# Swapping Side Chains in a Nanobody Against a ComEA Family Protein

The starting design is a nanobody (VHH) modelled against a ComEA family DNA-binding protein. All structures and binding outcomes here are predictions, with no experimental measurements behind them.

Target sequence: MNDNSSTLSASKRSRLWTIALLALTWMLLAQPVMAEEQLSIEPININEASVELLAELPGIGPGKAQAIVEDRQANGPFTTIEDLTRVKGIGDATVARLKDEISLR

Starting nanobody: QVQLQESGGGLVQPGGSLRLSCAASGFTFSIKAQYWVRQAPGEGREWVSVIFVDSSATYYADSVKGRFTIARDNVKNTLYLLMDSLKSDDTAVYYCAAVVDDPSLPEYVTHWGQGTQVTVSS

Modelled complex:
């Protein structure tokens, strides 16, 4: 149980894995500027998400995000996460990185 | 043994309605999603509609949206496609499919039925 991340020091949260957020104390200056809380709390639904939202996924830029949307319109929704490999430029390594970030419904 | 059996196709006039059924039997592992595709003579397959079994989320191709309804009876393990306002462009063989998670395999498996003919007279 690791609670050094949320209310605590210098950096008040835990999350991810092992990011050295120590520079975060100076970020006090910048932290209030964070635009939006965590959209990544919930997985992104790849059958419904916009190009803009898809482009925020790891390994997915605007070009691949557009290809995802075009593919699902032409060929139907993805019925498994592995179906993403039918999109040009998305291979098994990319799918493996996305598994915990996306949903199908 | 795994089997998908479509039925309910036939000849109908434009503006008419049909209800297709797809009975699933012999599945040992759970079905994750089911879908309908169609194939007109001389053309490639075109997806029609998808339903995800656990969420009941549904999706439709633009060409059928508002006219077709996909539904599933989880007790009977039967997939339906209710087709209203049929047009000559809807003439095709309609196939159902089921996506299954077999944990002994590295990827999901898709099973297909044999198809049922729908003909909308012009």
């Amino acid at each position: 149980m690791n609670d050094n991340s949320s209310t605590l020091s210098a950096s008040k949260r835990s999350r991810l894995w092992t990011i050295a957020l120590l520079a975060l104390t100076w970020m006090l200056l910048a932290q209030p500027v964070m635009a939006e809380e965590q959209l990544s709390i919930e997985p992104i639904n790849i059958n419904e998400a916009s190009v803009e939202l898809l482009a925020e996924l790891p390994g997915i830029g605007p070009g691949k995000a557009q290809a995802i949307v075009e593919d699902r319109q032409a060929n139907g929704p993805f019925t498994t996460i592995e179906d993403l490999t039918r999109v040009k430029g998305i291979g098994d390594a990319t799918v493996a990185r996305l598994k915990d970030e996306i949903s199908l419904r | 043994q795994v089997q998908l059996q479509e039925s309910g196709g036939g000849l109908v006039q434009p503006g008419g309605s049909l209800r297709l059924s797809c009975a699933a039997s012999g599945f040992t592992f759970s079905i994750k999603a089911q879908y309908w595709v169609r194939q007109a003579p001389g053309e490639g397959r075109e997806w029609v509609s998808v339903i995800f079994v656990d969420s009941s989320a549904t999706y439709y191709a633009d060409s059928v949206k508002g006219r077709f309804t996909i539904a599933r009876d989880n007790v009977k393990n039967t997939l339906y496609l209710l087709m209203d306002s049929l047009k000559s462009d809807d003439t095709a063989v309609y196939y159902c499919a089921a996506v299954v998670d077999d944990p002994s395999l590295p990827e999901y498996v898709t099973h297909w039925g044999q198809g049922t003919q729908v003909t909308v007279s012009s």

Residues are numbered sequentially along each chain, not by an antibody scheme.

The nanobody sits on a patch made mostly of loops. Its CDR1 residues Ala33 and Tyr35 rest on target Thr79, and Tyr108 of CDR3 meets target Thr80. Framework Trp47 lies across target Asn75, Gly76 and Pro77 and hydrogen-bonds to the backbone of Gln73.

In CDR2, Val50 touches target Pro77, while Phe52 lies against target Thr79, Leu104 and Arg105. Binder Asp54 and Ser55 also contact that arginine, with Asp54 forming a salt bridge. Binder Tyr59 spans target Asn47, Glu48 and Pro77 and hydrogen-bonds to Glu48.

## Variant 1: D54E

Applied to the starting design, D54E is predicted to disfavor binding. Asp54 in CDR2 lies against target Arg105 and pairs with its charge. Glutamate keeps the negative charge but adds a methylene group, and the variant cannot be placed reliably on the target. The reach of the side chain may therefore matter as well as its charge. The starting design stays.

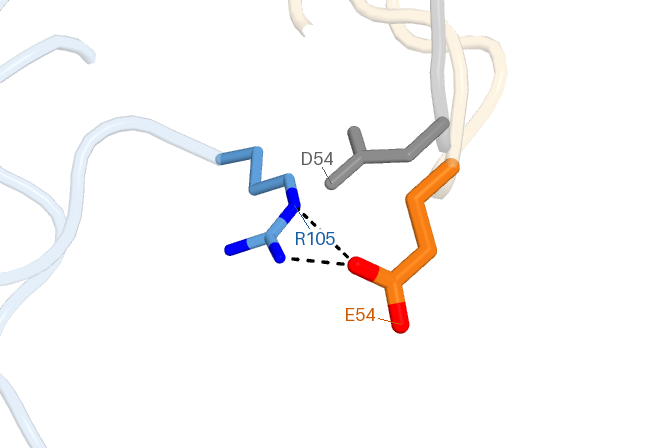
D54E beside target Arg105, with the old side chain in gray, the new one in orange and the target in blue. Each close-up shows one of several predicted models, with close polar atoms joined by dashes; only those that persist from model to model count as bonds in the text.

## Variant 2: A57V

Here's the takeaway for A57V: predicted binding improves. Ala57 in CDR2 only grazes target Arg105, whereas the larger valine settles against it. Binder Tyr59 also gains a hydrogen bond to the backbone of target Leu104. Arginine has a hydrocarbon stem beneath its charged tip, which plausibly suits a small hydrophobic neighbor. A57V is carried forward.

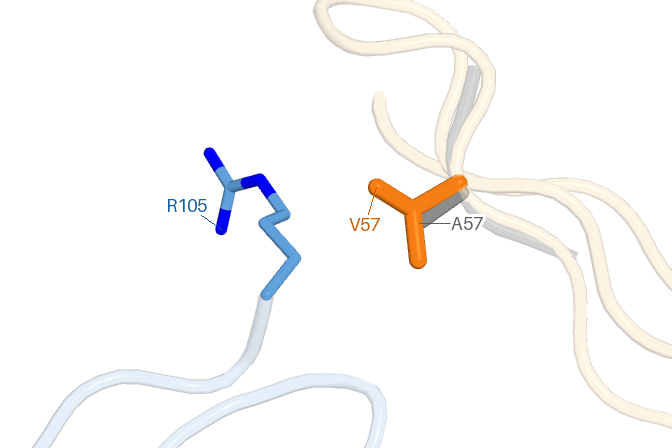
The A57V swap, shown with target Arg105.

## Variant 3: F52Q

If F52Q goes ahead, the best design so far is expected to remain the better binder by a wide margin. The ring of Phe52 in CDR2 bridges target Thr79, Leu104 and Arg105. With glutamine, no dependable binding arrangement emerges. A flexible, polar amide is probably a poor substitute for a broad nonpolar face, and Phe52 stays.

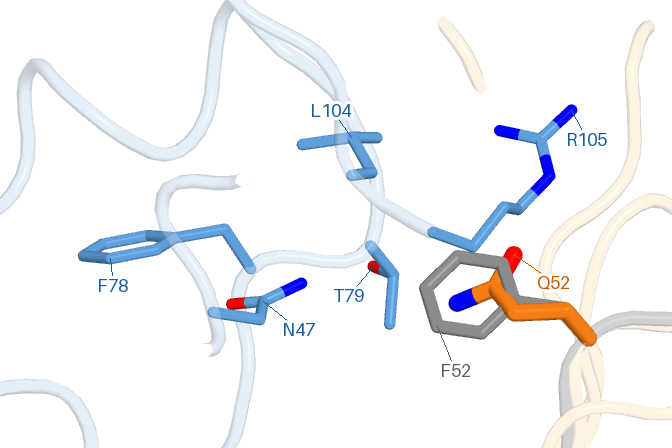
F52Q overlaid on the earlier design's pose, among target Asn47, Phe78, Thr79, Leu104 and Arg105.

## Variant 4: A33N

The binder is changed by A33N, and what follows for modelled binding is severe impairment. Ala33 in CDR1 sets its methyl group against target Thr79. Asparagine is larger and more polar, so it may crowd the spot or bury an amide without a partner. The variant's placement is too uncertain to tell which, if either, applies. The swap is dropped.

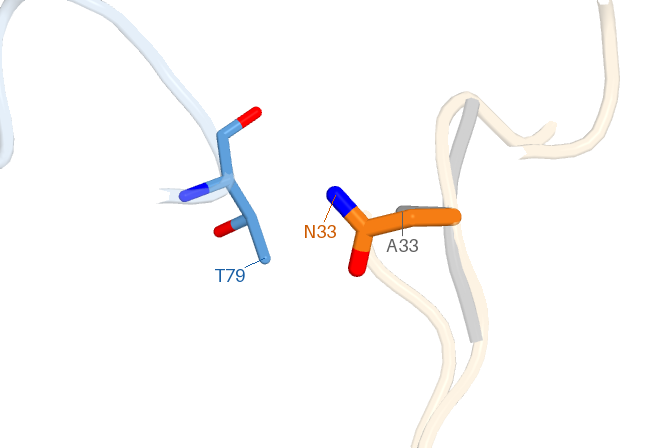
A33N superimposed on the earlier design's pose, next to target Thr79.

## Variant 5: F29S and V57G

In silico, affinity with F29S and V57G declines sharply relative to the best design so far. Position 29 in CDR1 makes no lasting target contact as either phenylalanine or serine. In CDR2, glycine gives up the contact that Val57 makes with target Arg105.

The losses spread: binder Phe52 leaves Arg105, and binder Tyr59 loses both its packing against target Glu48 and its hydrogen bond to the Leu104 backbone. This pair alone cannot separate the effects of the two swaps. Neither is kept.

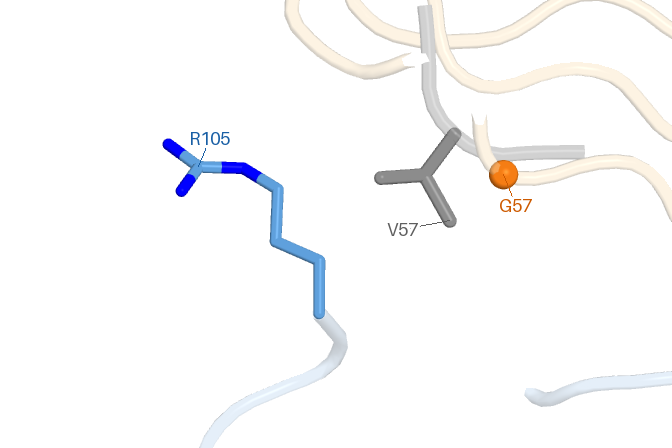
The V57G swap from this pair, with target Arg105.

## Variant 6: V57G

Applied alone to the best design so far, V57G strongly disfavors predicted binding. Binder positions 57 and 52 again lose touch with target Arg105. Binder Trp47 loses its hydrogen bond to target Gln73, and at target Thr79, binder Tyr35 gains a contact as Ala33 loses one.

V57G is thus damaging without F29S. Glycine removes the side chain and frees the backbone, which may loosen CDR2 and shift the nanobody's seating. Val57 stays.

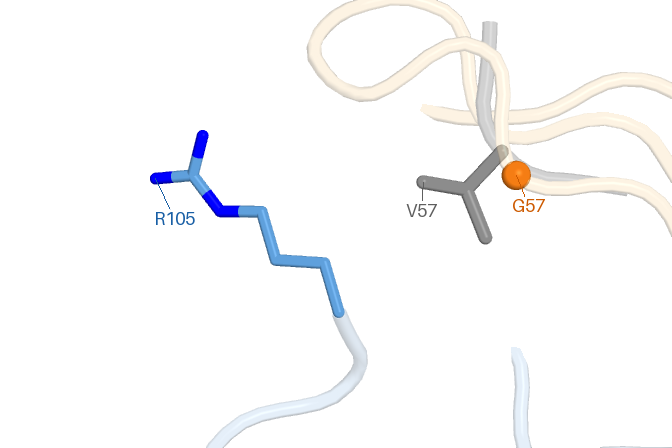
V57G as a single swap, beside target Arg105.

## Variant 7: K32D and P106G

The takeaway for K32D with P106G is that computed binding improves. Lys32 in CDR1 has no stable partner on the target, but aspartate there forms a salt bridge with target Arg105. Position 106 in CDR3 makes no consistent contact before or after.

Trading a positive charge for a negative one near an arginine is a plausible explanation. However, replacing proline with glycine also changes loop flexibility, and neither swap is tested alone. Both are carried forward with A57V.

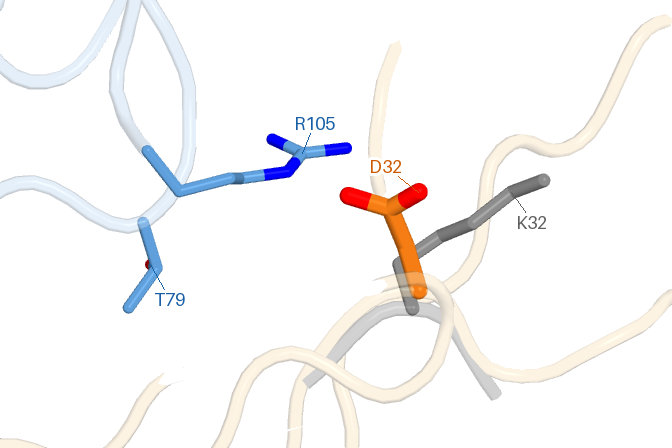
The K32D swap, with target Thr79 and Arg105.

## Variant 8: D101Y

If D101Y goes ahead, the best design so far is predicted to be outperformed. Neither aspartate nor tyrosine at this CDR3 position touches the target consistently, so the contacts do not explain the gain. An effect on loop shape or overall charge is possible but speculative. D101Y joins K32D, A57V and P106G.

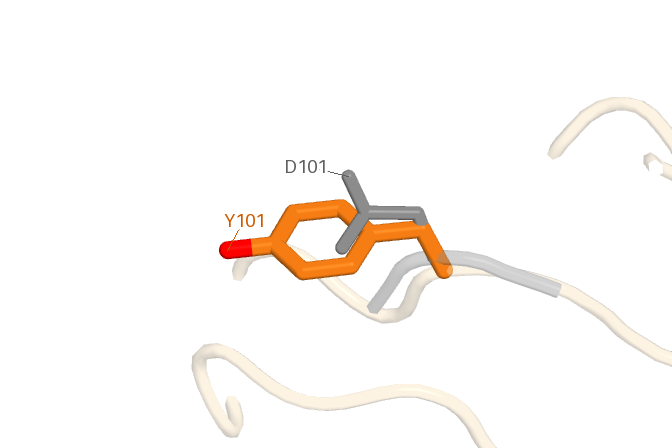
The D101Y swap, with no target residue near enough to be drawn.

## Variant 9: S55E and V57Q

The binder is changed by S55E and V57Q, and a large impairment in predicted binding follows. In CDR2, position 55 only brushes target Arg105, whether as serine or glutamate. Gln57 keeps valine's contact with Arg105 and adds a hydrogen bond to target Glu48.

The contacts do not account for the decline, a reminder that an extra hydrogen bond need not help. Stripping water from the longer polar side chains may cost more than it returns. Neither swap is isolated, and both are dropped.

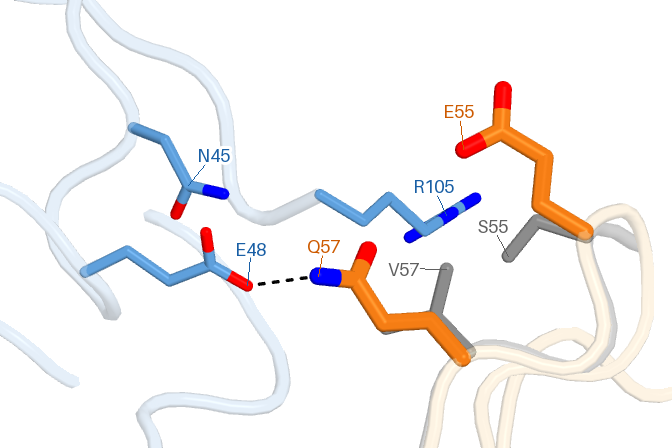
V57Q and S55E, shown with target Asn45, Glu48 and Arg105.

## Variant 10: Y59R and Y108T

In silico, affinity with Y59R and Y108T falls far below that of the best design so far. Tyr59 in CDR2 covers target Asn47, Glu48 and Pro77 and hydrogen-bonds to Glu48, while Tyr108 in CDR3 rests on target Thr80. Arginine could in principle pair with Glu48, yet no trustworthy complex emerges. Losing one or both aromatic surfaces is a likely cause, and both tyrosines stay.

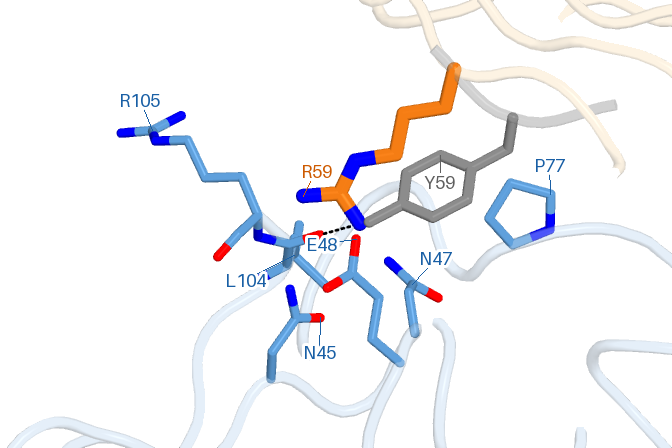
Y59R among target Asn45, Asn47, Glu48, Pro77, Leu104 and Arg105.

## Variant 11: Y35W and V50I

Applied to the best design so far, Y35W and V50I together disfavor modelled binding. Trp35 in CDR1 keeps tyrosine's contact with target Thr79, and Ile50 in CDR2 reaches Thr79 while retaining valine's contact with Pro77. Binder Tyr59 gains a hydrogen bond to target Asn45, and binder Tyr108 now touches target Glu82.

Binder Ala33, however, comes away from Thr79. The added bulk may disturb a close fit around this threonine despite the new contacts. Neither swap is kept.

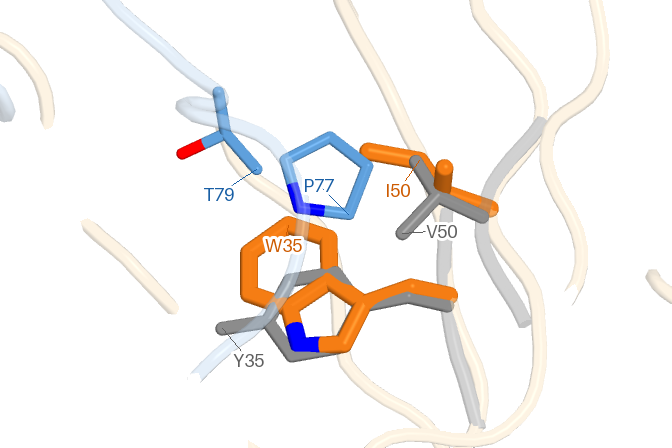
V50I and Y35W beside target Pro77 and Thr79.

## Variant 12: F52H

Here's the takeaway for F52H: predicted binding deteriorates greatly. Histidine keeps a flat ring where binder Phe52 meets target Thr79, Leu104 and Arg105, but that ring is smaller and more polar, and the variant finds no convincing seat. Aromatic character alone appears insufficient, so Phe52 is retained.

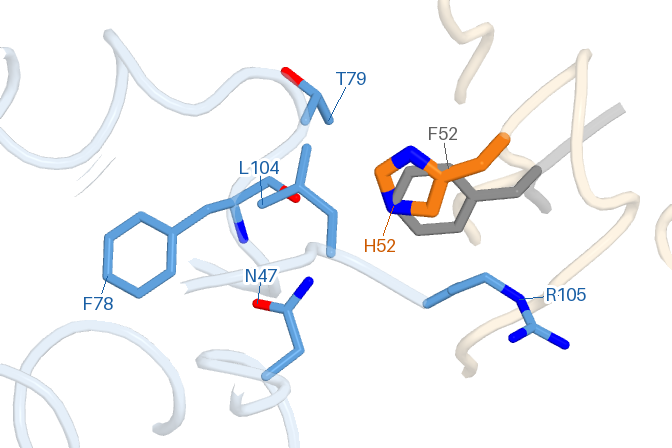
F52H with target Asn47, Phe78, Thr79, Leu104 and Arg105.

## Variant 13: F52G

If F52G goes ahead, the best design so far is expected to remain much the better binder. Glycine removes the whole side chain that lies against target Thr79, Leu104 and Arg105, and the bound arrangement becomes uncertain. Together with the glutamine and histidine results, this suggests that the site needs a large nonpolar surface. The swap is dropped.

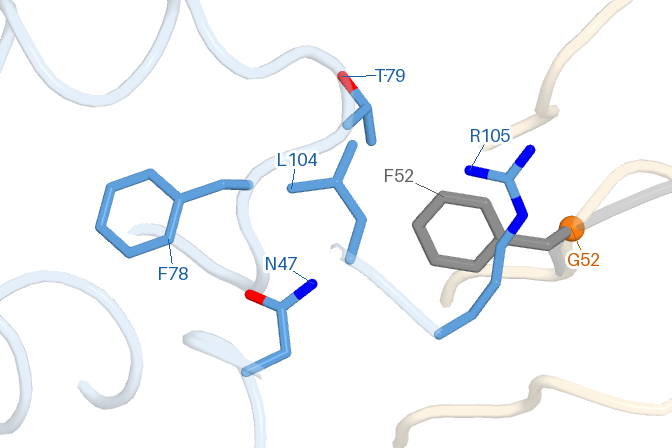
F52G overlaid on the earlier design's pose, with target Asn47, Phe78, Thr79, Leu104 and Arg105.

## Variant 14: V50S and Y59L

The binder is changed by V50S and Y59L. What follows for computed binding is heavy impairment. Both original CDR2 residues touch target Pro77, and Tyr59 also engages target Asn47 and Glu48. Serine offers the proline less nonpolar surface, while leucine lacks tyrosine's ring and hydroxyl. Either loss could matter, and there is no reliable model of the complex to consult. Both swaps are dropped.

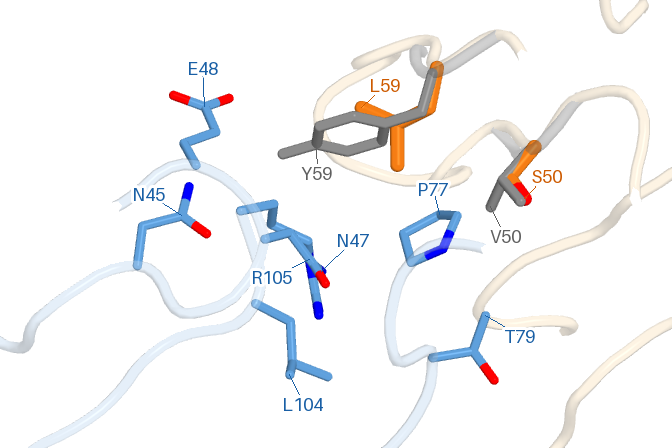
Y59L and V50S laid onto the earlier design's pose, with target residues including Asn47, Glu48, Pro77 and Thr79.

## Variant 15: D54N and Y59L

In silico, affinity with D54N and Y59L drops steeply relative to the best design so far. Asparagine resembles binder Asp54 in shape but lacks the charge for a salt bridge with target Arg105. Leucine cannot reproduce the side-chain hydrogen bond from binder Tyr59 to target Glu48. The variant's position on the target is unresolved, as is each swap's share of the loss. Neither is kept.

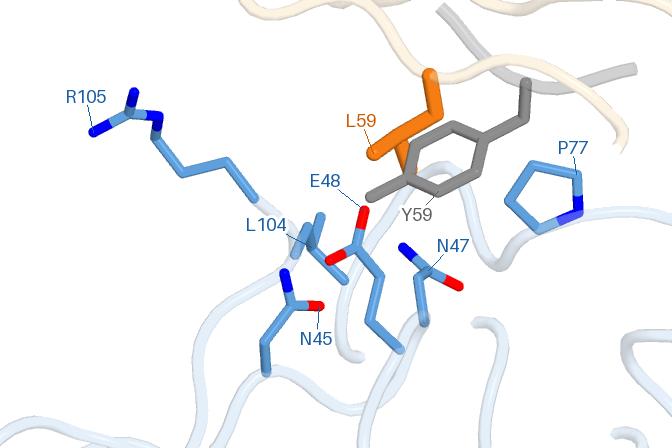
The Y59L swap, with target residues including Asn47, Glu48 and Pro77.

## Variant 16: D54T

Applied to the best design so far, D54T is predicted to disfavor binding strongly. Binder Asp54 forms a salt bridge with target Arg105, whereas neutral threonine holds no lasting target contact. Since glutamate also falls short in the starting design, this position seems to call for both negative charge and aspartate's short reach. Asp54 stays.

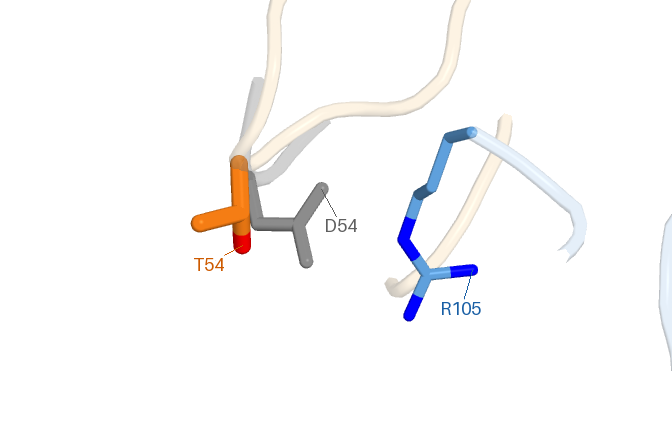
The D54T swap, shown with target Arg105.

## The design with K32D, A57V, D101Y and P106G

The overall best is variant 8, which carries these four swaps. It is predicted to bind far better than the starting design, and its interface is modelled with confidence.

Final sequence: QVQLQESGGGLVQPGGSLRLSCAASGFTFSIDAQYWVRQAPGEGREWVSVIFVDSSVTYYADSVKGRFTIARDNVKNTLYLLMDSLKSDDTAVYYCAAVVYDPSLGEYVTHWGQGTQVTVSS

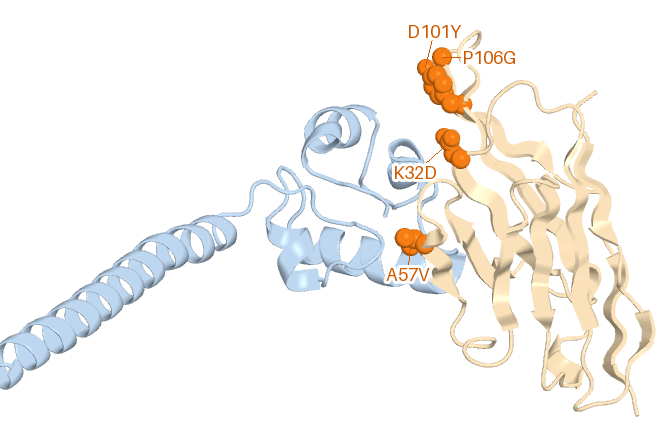
The whole final complex, with the target in pale blue, the binder in pale orange and the side chains that differ from the start as orange spheres.

## What this target wants from a binder

The predictions favor a CDR2 that surrounds target Arg105 with complementary chemistry: a large nonpolar ring at binder position 52, a short acid at 54 and a compact hydrophobic side chain at 57. Single swaps support Phe52, Asp54 and Val57 in these roles.

Along target Pro77 to Thr80, the favored design keeps a small Ala33, alongside Tyr35, Val50 and Tyr108. Binder Tyr59 links that stretch to target Asn47 and Glu48. Apart from Ala33, the evidence for these residues comes from paired swaps. Framework Trp47 also carries part of the interface but is never varied.

The predictions also favor binder Asp32 with Gly106, and Tyr101, for less certain reasons. The Asp32 salt bridge is not among the final design's steady contacts, and the other two have no regular target partner.

They argue against smaller or more polar residues at binder position 52, lengthening or neutralizing Asp54, glycine at 57, long polar side chains at 55 and 57 together, and extra bulk around target Thr79.